# Editing a nanobody against a YCII-related domain-containing protein

The target is a YCII-related domain-containing protein from Rhodobacterales.

Target sequence: MIEKSIEIYYDVSTILHAPGGDLLAALEFRNDALEVIDAALEDAGAGEWEGAEIGTDPLTGAPEVNFGFAVDDFDLAEAIVRAAVADTPYVGIREIRRSEQGAPHYA

Starting nanobody, numbered sequentially: EVQLVESGGGLVQPGGSLRLSCAASGGDLSSYVIGWFRQAPGKEREFVAAILRRGGNPAYADSVKGRFTISADNSKNTAYLQMNSLKPEDTAVYYCAKLNRRGYHDWGQGTLVTVSS

This is the structural model for those sequences.
Amino acid sequence: MIEKSIEIYYDVSTILHAPGGDLLAALEFRNDALEVIDAALEDAGAGEWEGAEIGTDPLTGAPEVNFGFAVDDFDLAEAIVRAAVADTPYVGIREIRRSEQGAPHYA
Amino acid sequence: EVQLVESGGGLVQPGGSLRLSCAASGGDLSSYVIGWFRQAPGKEREFVAAILRRGGNPAYADSVKGRFTISADNSKNTAYLQMNSLKPEDTAVYYCAKLNRRGYHDWGQGTLVTVSS
């Protein structure tokens, strides 16, 4: 069974305008962004929240926050996400990553 | 309960423009996320554009961004898709739909857009 998901990433330095940043501020930003995005996806039936993380980019080692959604239509889901954040402090998504191998489990 | 009727399709030359309409009855259009989708022969139905509830921000597929504009006129209970700089690849039957928390779409009959010399 193949499940489609998207993962949305923010760079902590972008959020906090400083390398390393404040962990509490990063978590608050992540959770607030998640709330805005989840509400928009739910309203459209375009995605279901799967979890959230804070960590580092495995390629660069840079601090990041991310969260993910199970989706049926990548293009719809990504477009809703970008529209939902466009006029908010949560504009500035570094990456929306698509996956068709099933969503990773979050805690 | 809310019924949607598409109109405005037709034949147009490459580089031309069309405006599609999605008229709602039986309920308030602004209470829904309204989306446009299209299906070309032999292809899966694909997302084109949506407008978030209460006249919210527009959402677009990458293939139409900058060329298509979705809007709503609440006084006419109608959503519009303005399609500019049309390409042969835009040829499809276009459908509007209401989207909601249950994750289902109510599709209309569609309106055919043909972009051809």

All structures and outcomes here are computed, and none has been confirmed by experiment.

## Design 1

Our calculations indicate that A59→Y with R101→N strongly disfavors complex formation relative to the parent, here the starting nanobody. In CDR2, A59 fits against target A79 and I80, where tyrosine may be too large. In CDR3, R101 forms salt bridges to target E42 and D43, which neutral asparagine cannot. The variant has no reliable pose, so both explanations are inferences.

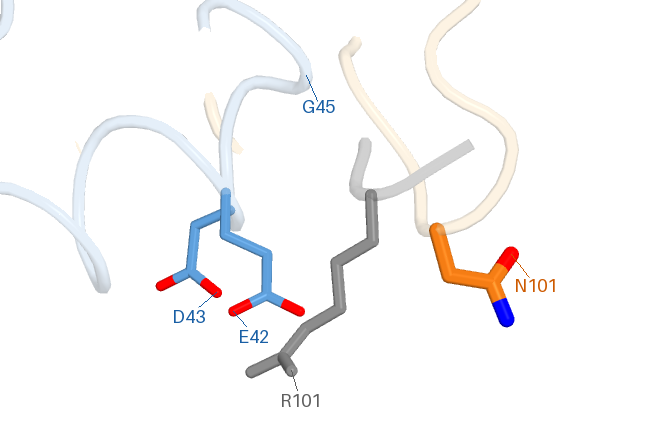
R101→N overlaid on the parent's pose near target E42, D43 and G45, with the old side chain gray, the new one orange and target residues blue. These views use one predicted model apiece and draw its polar contacts as dashes; only those that persist from model to model count as bonds in the text.

## Design 2

Between the parent and the R53→I, N57→L variant, the parent is by far the better predicted binder. In its CDR2, R53 pairs with target D43, and N57 hydrogen-bonds to target D87 and the A83 backbone. Aliphatic side chains can do neither, which may be why no convincing complex emerges.

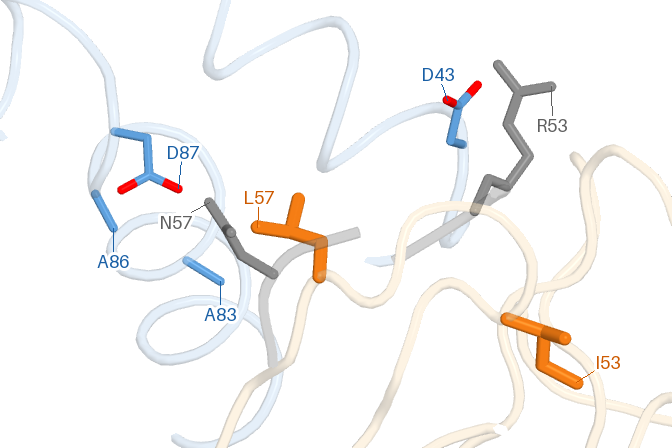
R53→I and N57→L overlaid on the parent's pose, with target D43, A83, A86 and D87.

## Design 3

The model reports greatly impaired binding for D28→L with N100→G. D28, in CDR1, has no steady contact, while N100, in CDR3, makes a backbone hydrogen bond with target G45. Glycine could keep that bond but may loosen the loop. With the pose uncertain, neither edit can be singled out.

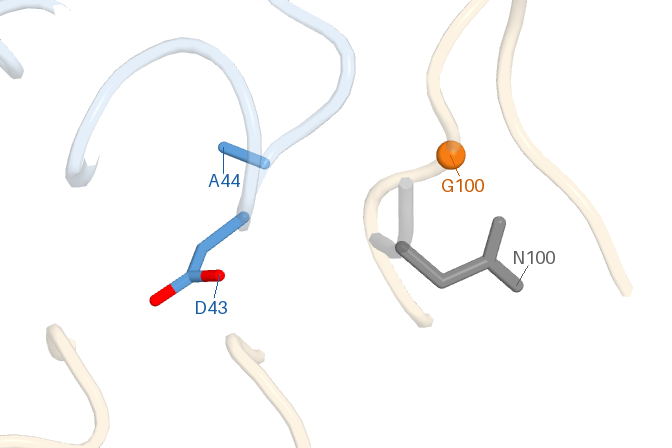
N100→G overlaid on the parent's pose, with target D43 and A44.

## Design 4

With N100→P and R102→H introduced, predicted affinity rises, and this design becomes the parent. P100 rests against target A44 and G45 in place of the backbone hydrogen bond, and binder R101 loses its salt bridge to target D43. Proline may pay for these losses by stiffening CDR3. Neighboring position 102 has no steady contact before or after, though it could contribute indirectly.

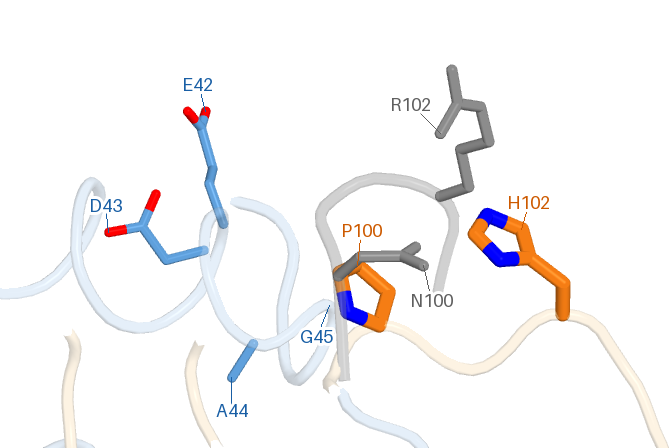
N100→P and R102→H, with target E42, D43, A44 and G45.

## Design 5

By our calculations, L52→Y with A59→N strongly disfavors the complex. These CDR2 residues cover a nonpolar helical face, L52 meeting target I80 and A83, and A59 meeting A79 and I80. Tyrosine may crowd that face, and asparagine may bury an unsatisfied amide, but the variant cannot be placed reliably enough to tell.

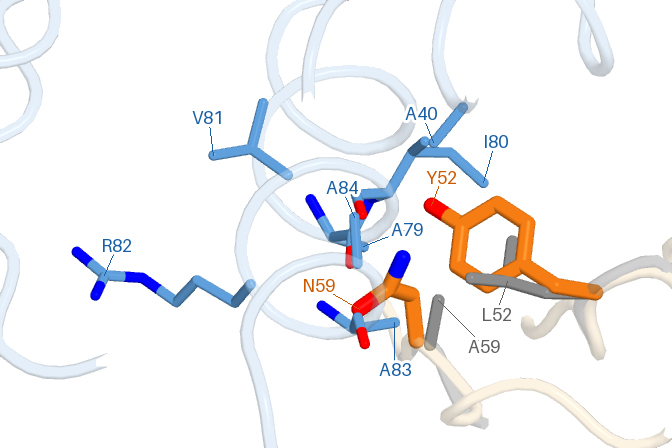
L52→Y and A59→N overlaid on the parent's pose, with target A40 and A79 through A84.

## Design 6

Set against the N57→L, L99→V variant, the parent is expected to bind far better. Its N57 hydrogen-bonds to the backbone of target A83 and A86, which leucine's side chain cannot do. L99, in CDR3, reaches target A44, and valine may fall short. Again no dependable pose is found.

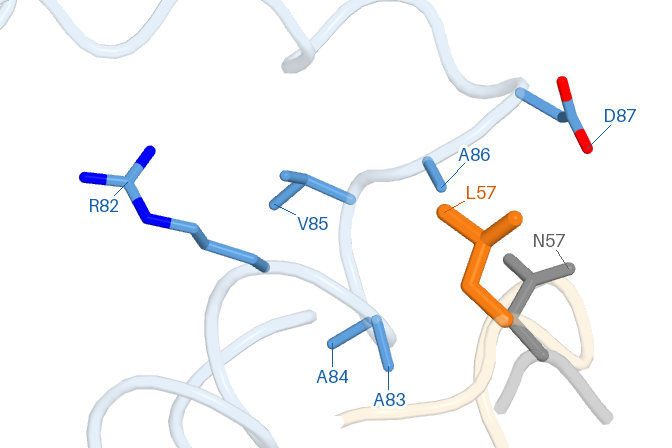
N57→L overlaid on the parent's pose, with target R82 through D87.

## Design 7

For G55→N with H105→Y, the model gives improved binding, and both edits are carried forward. Neither position had a steady contact. Now N55, in CDR2, hydrogen-bonds to the backbone of target A83, while Y105, in CDR3, bonds to the backbone of target A44 and leans on L76.

Binder R54 also settles against target A39 and D43, forming a salt bridge to the latter, although binder A59 leaves target I80. Either edit could account for the gain.

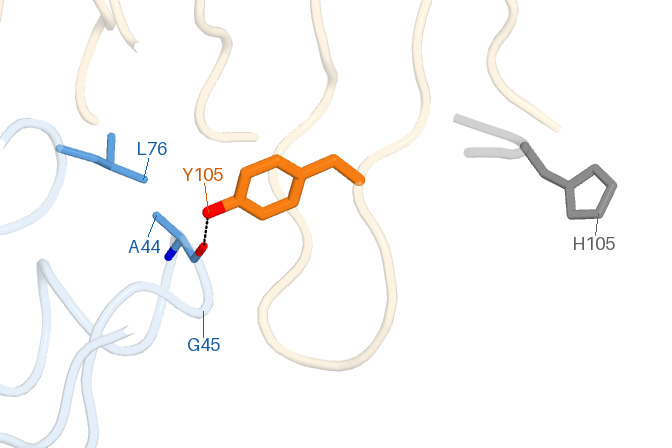
H105→Y, with the old binder overlaid on the new pose, beside target A44, G45 and L76.

## Design 8

With L99→E and R101→N in place, predicted affinity falls sharply and the pose becomes uncertain. L99 lies against target A44, and R101 contacts target E42 and D43, with a salt bridge to E42. Adding a carboxylate and removing a positive charge beside this acidic stretch probably both work against association.

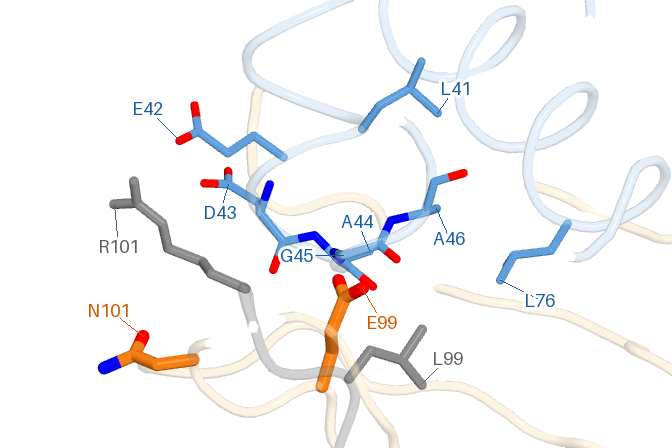
L99→E and R101→N overlaid on the parent's pose, with target L41 through A46 and L76.

## Design 9

Our calculations indicate that V33→I with N55→G strongly disfavors binding. In CDR1, I33 keeps valine's contacts with target D43 and A44, but G55 gives up the hydrogen bond to target A83. Binder L52 loses target I80, A83 and A84, although A59 regains I80. Binder E46 and D62 also approach the like charges of target D75 and E78, respectively. This suggests a shifted pose, which either edit might cause.

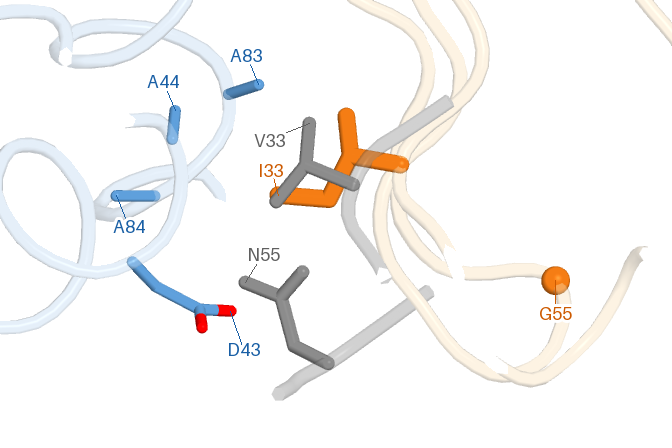
V33→I and N55→G, with target D43, A44, A83 and A84.

## Design 10

Of the parent and the R54→K, N57→Y variant, the better predicted binder is the parent. K54 keeps the charge but only grazes target A39 and D43, and the salt bridge is gone. Y57 lies across target A83, A86 and D87 without asparagine's hydrogen bond to the A83 backbone. The added surface apparently does not repay the lost polar interactions.

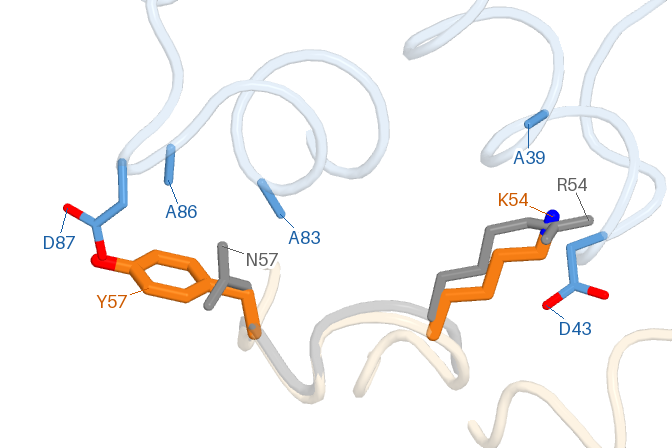
R54→K and N57→Y, with target A39, D43, A83, A86 and D87.

## Design 11

The model shows essentially unaltered binding for V33→D with Y105→H, so the parent stays. D33 exchanges valine's packing for a charge close to target D43, and H105 drops tyrosine's contacts with target A44 and L76. Binder L52 loses target I80 and R54 loses its packing with target A39 and D43, while P100 gains target A44. These mostly unfavorable changes do not explain the neutral result.

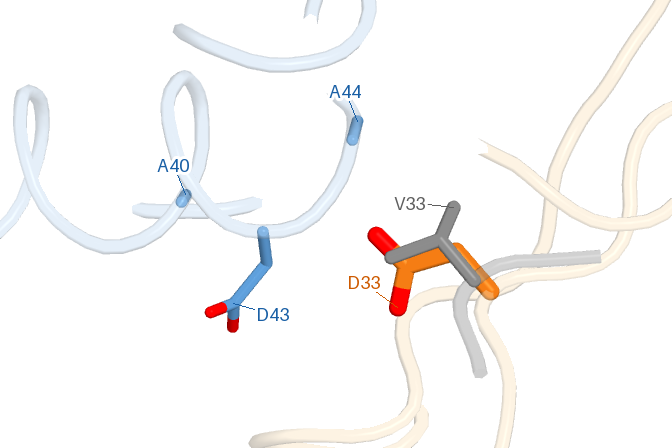
V33→D, with target A40, D43 and A44.

## Design 12

With R54→F and P100→V introduced, predicted affinity falls. F54 finds target A40 and A84 but abandons A39 and the D43 salt bridge. In this parent P100 makes a backbone hydrogen bond with target G45, whereas V100 merely brushes A44, and binder G103 bonds to G45 instead. The lost charge pair and a looser CDR3 are both plausible causes.

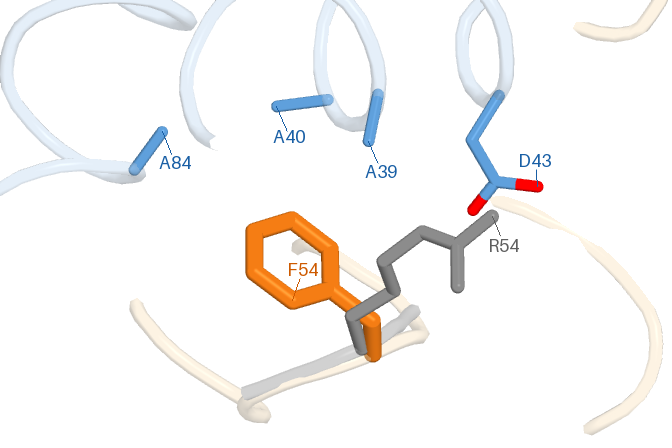
R54→F, with target A39, A40, D43 and A84.

## Design 13

Our calculations indicate that L29→I with Y105→D favors complex formation, making this the new parent. Position 29, in CDR1, has no steady contact either way, and D105 gives up tyrosine's hold on target A44 and L76.

Elsewhere, binder R53 gains packing against target D43, P100 trades its backbone hydrogen bond for packing against target A44 and G45, and R101 lets go of target E42. The benefit seems indirect, and the contacts do not clearly account for it.

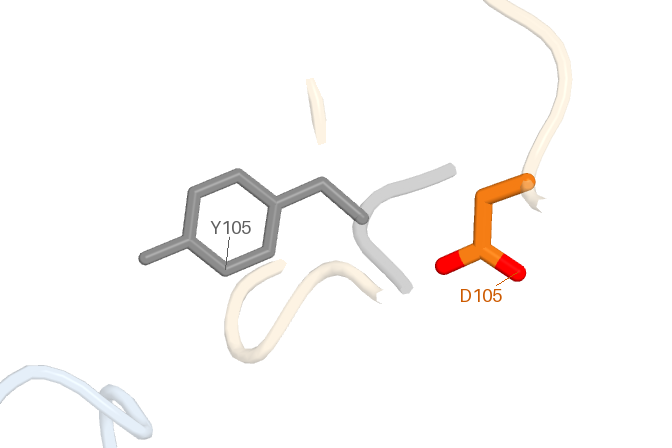
Y105→D, with the old binder overlaid on the new pose and no target residue close enough to draw.

## Design 14

Compared with the D28→S, P100→G variant, the parent is predicted to bind better. Position 28 still makes no steady contact. G100 only skims target D43, A44 and G45, where proline sat against the latter two. Losing the ring's surface and rigidity is the likelier cause, though the edit is not tested alone.

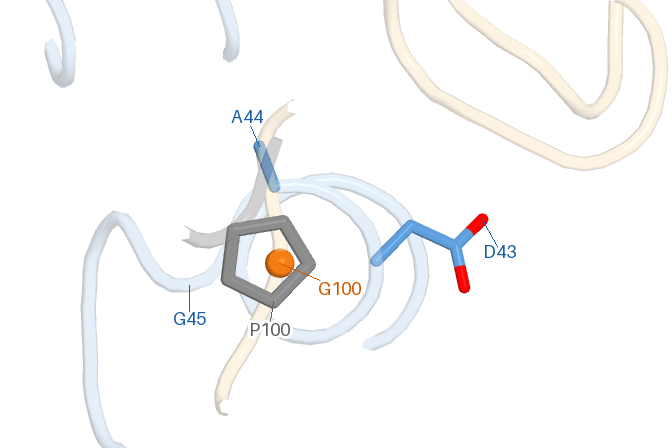
P100→G, with target D43, A44 and G45.

## Design 15

For R53→W with N57→L, the model gives much weaker binding and no trustworthy pose. Tryptophan cannot replace R53's salt bridge to target D43, nor leucine N57's hydrogen bonds to the target backbone at A83 and A86. Every design with L57 has fared this way, though always alongside another edit.

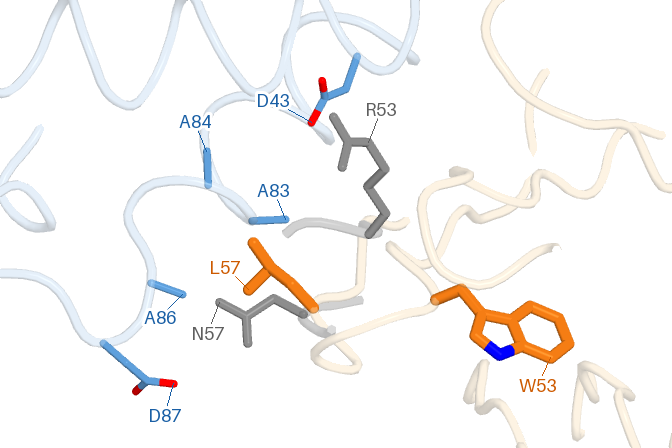
R53→W and N57→L overlaid on the parent's pose, with target D43, A83, A84, A86 and D87.

## Design 16

With P58→T and P100→G introduced, predicted affinity drops steeply, and the complex cannot be placed with confidence. P58, in CDR2, has only glancing contact with target A83, while P100 covers target A44 and G45. The loss exceeds that of design 14, which also carries G100, suggesting that P58 helps shape its loop.

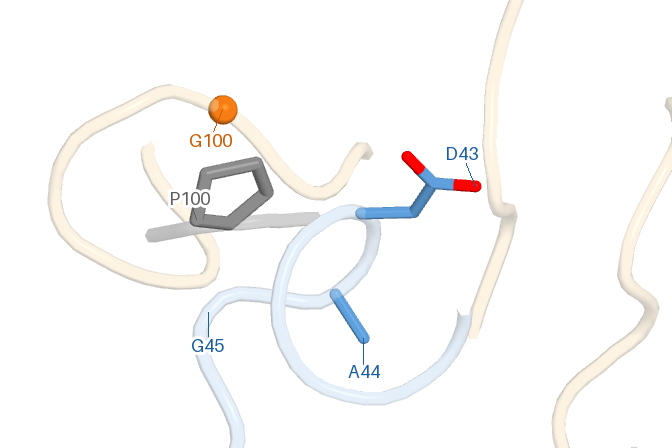
P100→G overlaid on the parent's pose, with target D43, A44 and G45.

## The resulting nanobody

Design 13 is the best overall, with a confidently modelled interface and far better predicted binding than the starting nanobody. It carries L29→I, G55→N, N100→P, R102→H and H105→D.

Final sequence: EVQLVESGGGLVQPGGSLRLSCAASGGDISSYVIGWFRQAPGKEREFVAAILRRNGNPAYADSVKGRFTISADNSKNTAYLQMNSLKPEDTAVYYCAKLPRHGYDDWGQGTLVTVSS

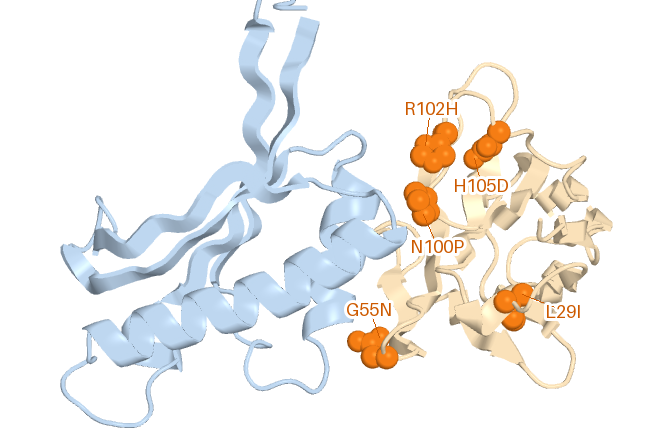
The final complex, with the target pale blue, the binder pale orange and side chains that differ from the start as orange spheres.

## What this target wants

The predictions favor arginines at binder positions 53 and 54, both paired with target D43, and asparagines at 55 and 57, bonding to the target backbone at A83 and, for N57, A86. They favor nonpolar cover for the alanine-rich helices: L52 against target I80, A83 and A84, a small A59 against A79, and framework F47 against D75, L76 and A79. Binder V33, L99 and P100 gather around target A44, with proline the preferred residue at 100.

The predictions disfavor hydrophobic replacements for the CDR2 arginines or N57, larger side chains at 52 and 59, glycine at 55 or 100, and acid at 99. Position 33 tolerates aspartate in one design, and the contacts of Y105 appear dispensable. Because every edit comes paired with another, these preferences for individual positions remain inferences.